Substitutions in a nanobody directed at a DnaA N-terminal domain-containing protein

The target is a DnaA N-terminal domain-containing protein from Bradyrhizobium erythrophlei.

Target sequence: MLPTKAQQQAIEAKLNFVLGADTYDRWFLGFACGGLTDDTVEVFVKDGDTAAVVGTEYSWHVAVIVENVLKKPVKRVNVLSKDTSQAR

Starting nanobody, numbered sequentially along the chain: QVQLVESGGGLVQAGDSLRLSCAASGLTFSISQMGWFRQAPGREREFVASINIDGRTKYGTDSVKGRFAISRDNAKNTMYLQMNSLKPEDTAVYYCAATEAFSRGMSYIYWGQGTQVTVSS

Here is the predicted structure of the unmutated complex.
């Protein structure tokens, strides 16, 4: 399922609040949820270096917040970069 | 099968200390990010502390910094949360959590069942 615009905005606001503005601006600026399927949420961030940091350090923050907003379990977080997700 | 088992919770008085433990099995402990979340009644689950594979730590709130200390013992597949100067607002179920990265970008999130910490005034 894809989050609605309101759900996407709620996820961004909660991440910003929980992580603080400096961390959010550094790693989540331009962040978008691609969808939640089979307990896996896809998320898109600006580049590959950002994806590596979000995946290793912030994926459980994403999981907790997406689960709270979408009311669906999140067991996996797949962090994709916008530049590599566009390849093809 | 990944399992995380918390222990060390209980009822204590304000100002007391507690040490929580999380025993991990079914994953390669040395490559996982480990951490603690907590949830008080009527509140969302909140980040408390984490320790990365390289030993770098993070703490969730200013009130936690300086009172709580996270550590890990890779030989025992165990993570600890030392909680000092406990306050009634620290009352919550404390959950051990772990992340395990398989391929670039994909992370699994694992949770323990939680241990209750109650701090009375």
């Amino acid at each position: 399922m894809l989050p609605t615009k309101a759900q996407q905005q709620a996820i961004e606001a909660k991440l910003n609040f929980v992580l603080g503005a400096d961390t959010y601006d550094r790693w989540f600026l331009g962040f978008a949820c691609g969808g939640l399927t089979d307990d896996t949420v896809e998320v898109f961030v600006k580049d590959g270096d950002t994806a590596a940091v979000v995946g290793t350090e912030y994926s459980w923050h994403v999981a907790v917040i997406v689960e709270n907003v979408l009311k669906k379990p999140v067991k996996r977080v797949n962090v994709l970069s916008k530049d590599t997700s566009q390849a093809r | 099968q990944v399992q995380l088992v918390e222990s060390g919770g209980g009822l204590v008085q304000a100002g007391d200390s507690l040490r929580l433990s999380c025993a991990a099995s079914g994953l390669t402990f040395s490559i996982s990010q480990m951490g603690w979340f907590r949830q008080a009644p009527g509140r969302e689950r909140e980040f408390v502390a984490s320790i990365n594979i390289d030993g770098r730590t993070k703490y969730g709130t200013d009130s936690v910094k300086g009172r709580f200390a996270i550590s890990r013992d890779n030989a025992k597949n165990t993570m600890y949360l030392q909680m000092n100067s406990l306050k009634p607002e620290d009352t919550a179920v404390y959950y051990c959590a772990a992340t395990e990265a398989f391929s670039r970008g994909m992370s699994y999130i694992y949770w323990g069942q939680g241990t209750q910490v109650t701090v009375s005034s």

All structures and binding outcomes described here come from a predictive model, and none has been measured.

1. The CDR3 substitutions S107H and I109N are predicted to weaken binding greatly. In the starting design, S107 hydrogen-bonds to the backbone of target G55 and V77, while I109 rests against target W60 and A63 and pairs with the backbone of K75. The model cannot place the variant reliably. Polar asparagine may suit that hydrophobic patch poorly, although the two effects cannot be separated.

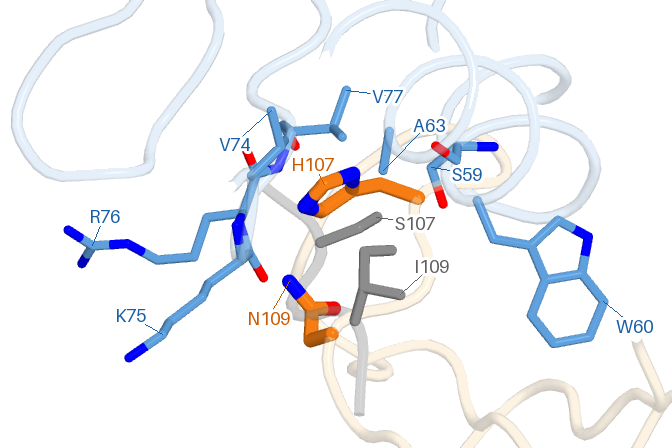
I109N and S107H are overlaid on the earlier pose near target W60, A63 and V77, with old side chains gray, new ones orange and target residues blue. In every panel, a dashed line is a polar contact in that particular model; some don't hold up in repeat predictions, and the text doesn't count them.

2. R56I in CDR2 and T99Q in CDR3 give a large predicted loss. R56 forms a salt bridge with target E57, and T99 lies against target W60. Isoleucine cannot pair charges, and glutamine may be too long for the space beside the tryptophan. With no dependable pose for the variant, neither explanation can be checked.

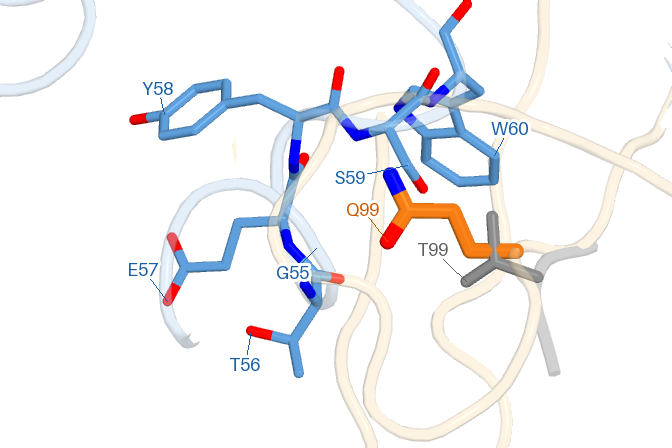
T99Q is overlaid on the earlier pose near target T56, E57 and W60.

3. With R104L and M106Q in CDR3, the nanobody is much less likely to bind, by the model. R104 has no consistent partner, whereas M106 lies across target T40, R76 and N78. The variant's position is unresolved. Glutamine may pack less well than methionine on this strand surface, or leucine may disturb the loop itself.

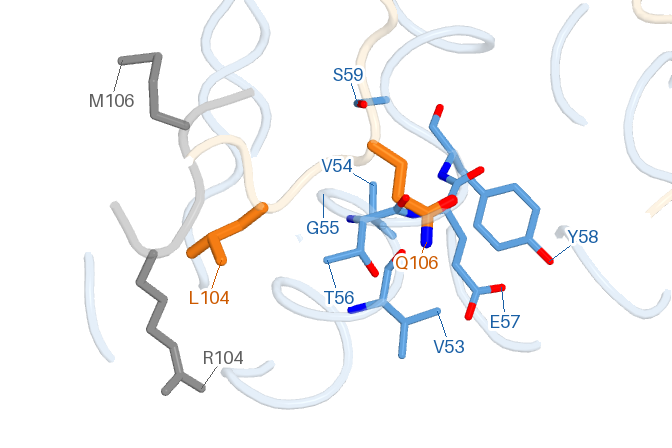
M106Q and R104L are overlaid on the earlier pose, with target V53 through S59 drawn.

4. S50F and R56Y, both in CDR2, are predicted to weaken binding sharply. F50 keeps the serine's contact with target W60 and adds H61, but Y56 finds no lasting partner, and both binder R56 and K58 lose their salt bridges to target E57. New contacts with target V18, L19 and K71 suggest that the nanobody has shifted, perhaps to accommodate the phenyl ring.

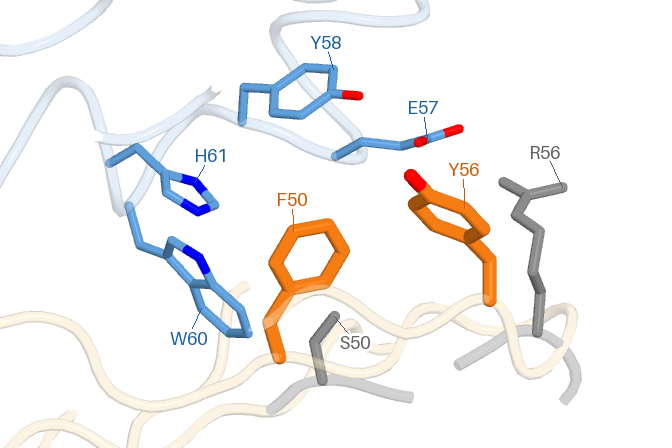
S50F and R56Y are shown with target E57, Y58, W60 and H61.

5. A large predicted loss follows from R56H in CDR2 and A98N in CDR3. The shorter, mostly neutral histidine gives up the salt bridge to target E57 and makes no stable contact in its place. N98, like the alanine, only grazes target W60. The lost bridge is the visible change, but asparagine could also unsettle the base of CDR3.

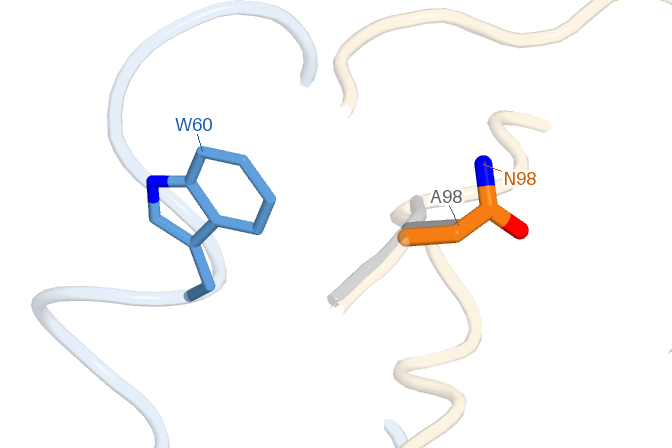
A98N is shown beside target W60.

6. The CDR2 pair S50H and R56E makes binding far less likely, by the model. The pair puts a bulky ring where serine meets target W60, and a negative charge where arginine pairs with target E57. Crowding and repulsion are both plausible, though the model settles on no clear arrangement.

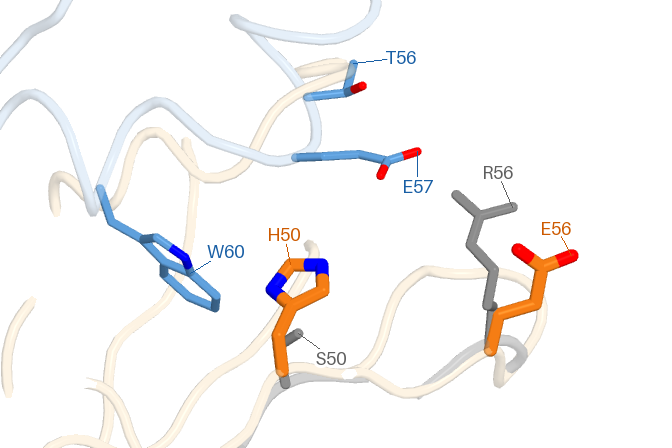
S50H and R56E are overlaid on the earlier pose near target T56, E57 and W60.

7. Q33L in CDR1 and A98R in CDR3 leave predicted binding about the same. L33 retains the glutamine's packing against target E57 and W60 but cannot make its hydrogen bond to the backbone of target T56. R98 remains marginal to target W60. That hydrogen bond seems dispensable in this combination, but without a gain the starting design stays the running best.

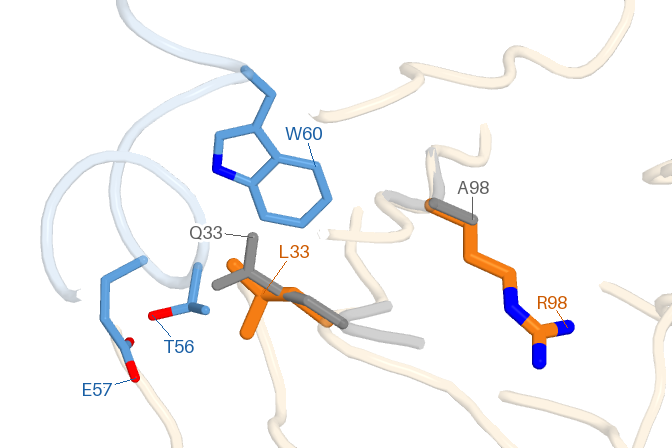
Q33L and A98R are shown with target T56, E57 and W60.

8. R104N and G105P in CDR3 are predicted to weaken binding severely. R104 has no regular contact to lose, but G105 makes a main-chain hydrogen bond with target V79. No reliable pose emerges for the variant. Proline lacks an amide hydrogen and restricts the backbone, so it may be incompatible with pairing along the target's strand.

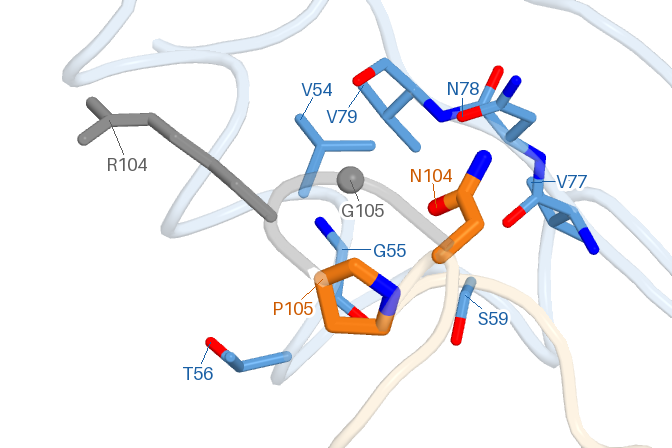
G105P and R104N are overlaid on the earlier pose near target V77, N78 and V79.

9. G35S in CDR1 and N52H in CDR2 produce a large predicted loss. S35 now presses on target W60, which glycine only brushes, while H52 stays as peripheral to target E57 as the asparagine. Binder F47 and A97 lose contact with target W60, and M106 with target R76. Even a small side chain at 35 may therefore push the tryptophan out of its seat.

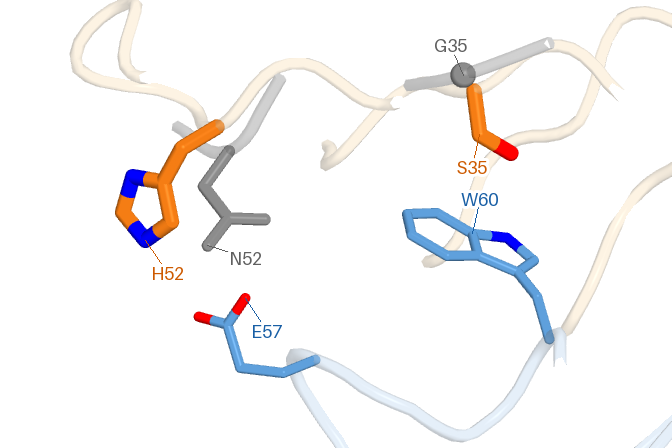
G35S and N52H are shown with target E57 and W60.

10. The nanobody carrying N52R in CDR2 and I109Y in CDR3 is much less likely to bind, by the model. N52 scarcely reaches target E57, whereas I109 fits against target W60 and A63. The variant cannot be placed with confidence. Together with round 1, this hints that position 109 prefers an aliphatic side chain, although neither round isolates it.

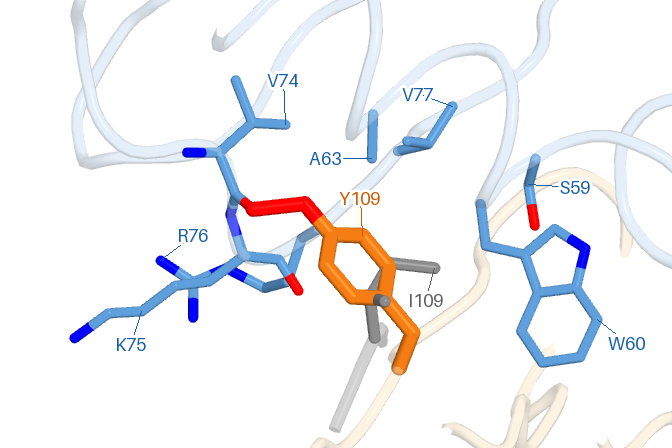
I109Y is shown with target S59, W60, A63 and V74 through V77.

11. G35D in CDR1 and Y108K in CDR3 are predicted to weaken binding greatly. G35 borders target W60 and Y108 lies against target R76, and the variant yields no trustworthy pose. Both substitutions look chemically unfavorable: aspartate would bring bulk and charge beside the tryptophan, and lysine would set a positive charge next to the arginine.

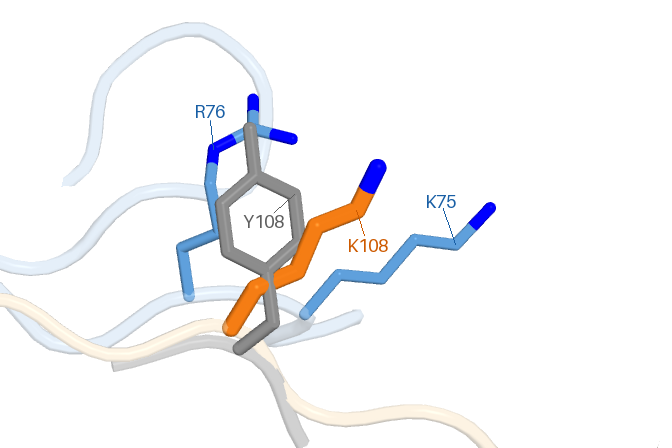
Y108K is shown with target K75 and R76.

12. G35P in CDR1 and G105N in CDR3 bring a large predicted loss. The glycines sit beside target W60 and against the backbone of target V79, respectively, and the model finds no convincing placement once they are replaced. They may supply clearance or backbone geometry that proline and asparagine cannot.

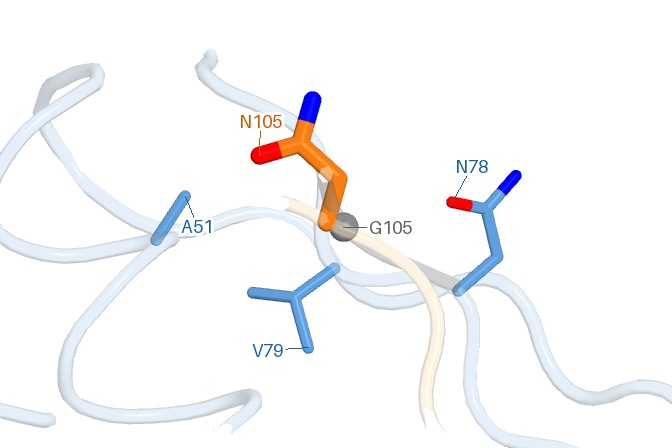
G105N is shown with target A51, N78 and V79.

13. A101E and Y108Q in CDR3 are predicted to strengthen binding. E101 hydrogen-bonds to target T56, where alanine has no steady contact. Q108 keeps the tyrosine's packing on target R76 and adds a hydrogen bond, as suits a neutral amide beside arginine. These bonds may outweigh the loss of binder M106's contacts with target T40 and R76, though neither substitution can be credited alone. This variant becomes the running best.

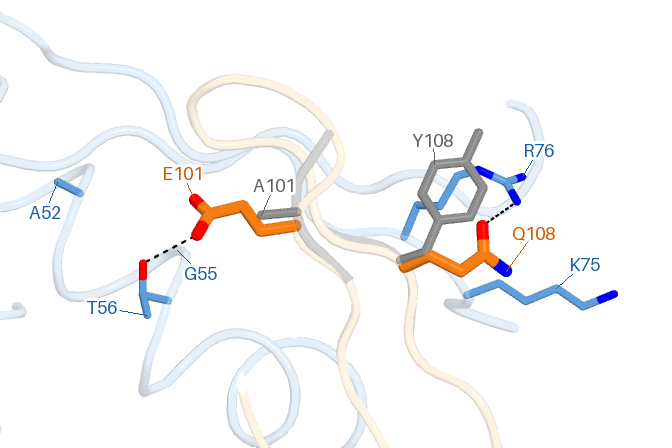
Y108Q and A101E are shown with target T56, K75 and R76.

14. Added to the new running best, A97L and F102I in CDR3 give a large predicted loss. L97 still touches target W60, and I102, like the phenylalanine, only skims target R76. However, binder E101 loses its hydrogen bond to target T56, and I109 parts from target A63. The larger leucine may displace the loop by crowding the tryptophan.

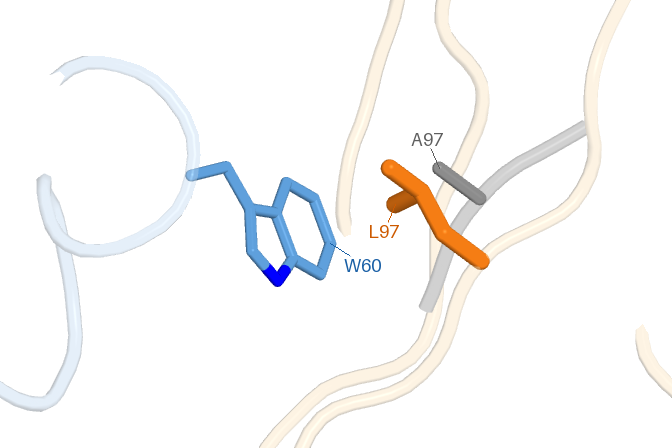
A97L is shown beside target W60.

15. With F102Y and I109V in CDR3, binding is less likely, by the model. Position 102 remains at the fringe of target R76. V109 preserves the contact with target W60 and the backbone bond to target K75, but no longer reaches A63. Valine may fill this space less completely than isoleucine, though the tyrosine could also contribute.

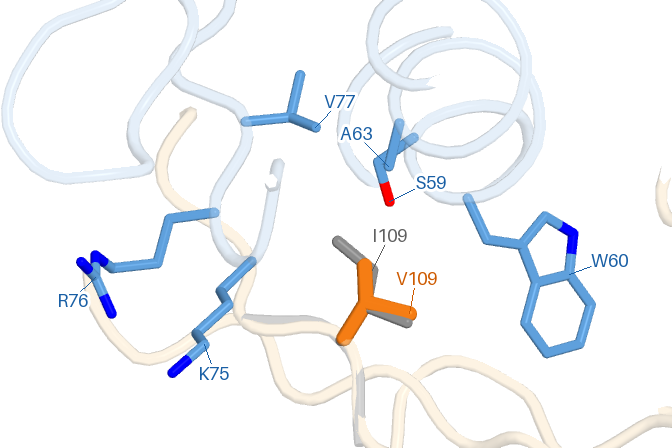
I109V is shown with target S59, W60, A63 and K75 through V77.

16. R56I in CDR2 and S107W in CDR3 yield a predicted gain. In the running best, R56 already makes little contact with target E57, so isoleucine, which has no stable partner, probably costs little. W107 trades the serine's hydrogen bond to target G55 for packing across G55, T56 and S59, and keeps the backbone bond to target V77. Binder Q108 gains a hydrogen bond to the backbone of target K75, I109 moves from target A63 to S59, and E101 loses its bond to target T56. The indole's broad contact is the likeliest source of the gain, although it is not tested alone. Both substitutions are carried forward.

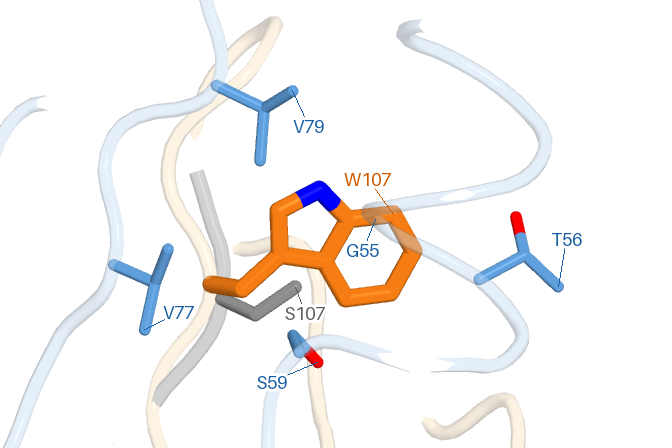
S107W is shown with target G55, T56, S59, V77 and V79.

17. A98V and G105I in CDR3 are predicted to weaken binding. V98 stays marginal to target W60, while I105 keeps the backbone bond to target V79 and adds packing on N78 and L80. Other contacts appear too, including binder I109 with target A63, but binder Q33 and Q108 lose their bonds to the backbone of target E57 and K75, and F102 leaves target R76. The branched side chains may distort the loop, though the contacts give no clear explanation.

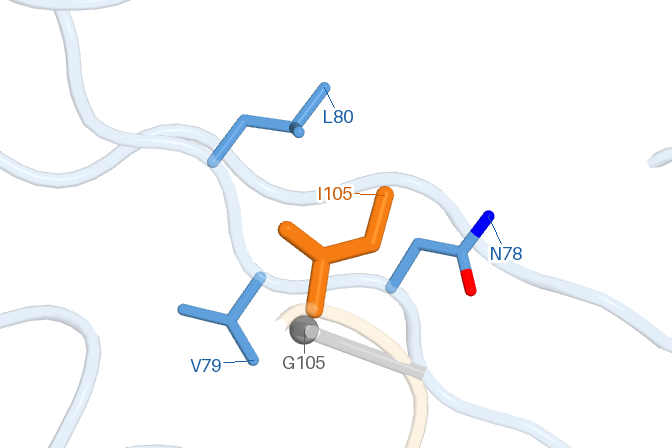
G105I is shown with target N78, V79 and L80.

The best design overall is that of round 16, carrying R56I, A101E, S107W and Y108Q. It is far more likely to bind than the starting nanobody, by the model, and its interface is predicted with confidence.

Final nanobody: QVQLVESGGGLVQAGDSLRLSCAASGLTFSISQMGWFRQAPGREREFVASINIDGITKYGTDSVKGRFAISRDNAKNTMYLQMNSLKPEDTAVYYCAATEEFSRGMWQIYWGQGTQVTVSS

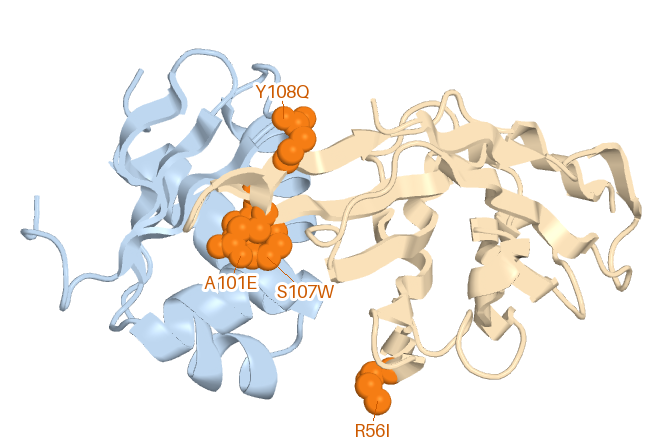
The final complex shows the target in pale blue and the binder in pale orange, with side chains that differ from the start as orange spheres.

The predictions favor a binder that encloses target W60 without crowding it. Binder Q33, F37, F47, S50, A97, T99 and I109 surround this ring, while F37 and W111 cover target V64. Positions 35, 50 and 97 appear to need small residues, since every variant enlarging one of them gives a large predicted loss. At the margins, binder E44 and K58 form salt bridges with target K14 and E57, whereas the arginine at 56 is dispensable in the final setting.

The predictions also favor a CDR3 whose backbone pairs with target V79, V77 and K75 through positions 105, 107 and 109. The preferred side chains are glycine at 105, methionine at 106 against target N78, tryptophan at 107 over target G55, T56 and S59, glutamine at 108 beside target R76, and isoleucine at 109. Proline in this stretch, positive charge facing target R76 and negative charge facing target E57 are best avoided. Because every round changes two residues, these preferences for individual positions remain inferences.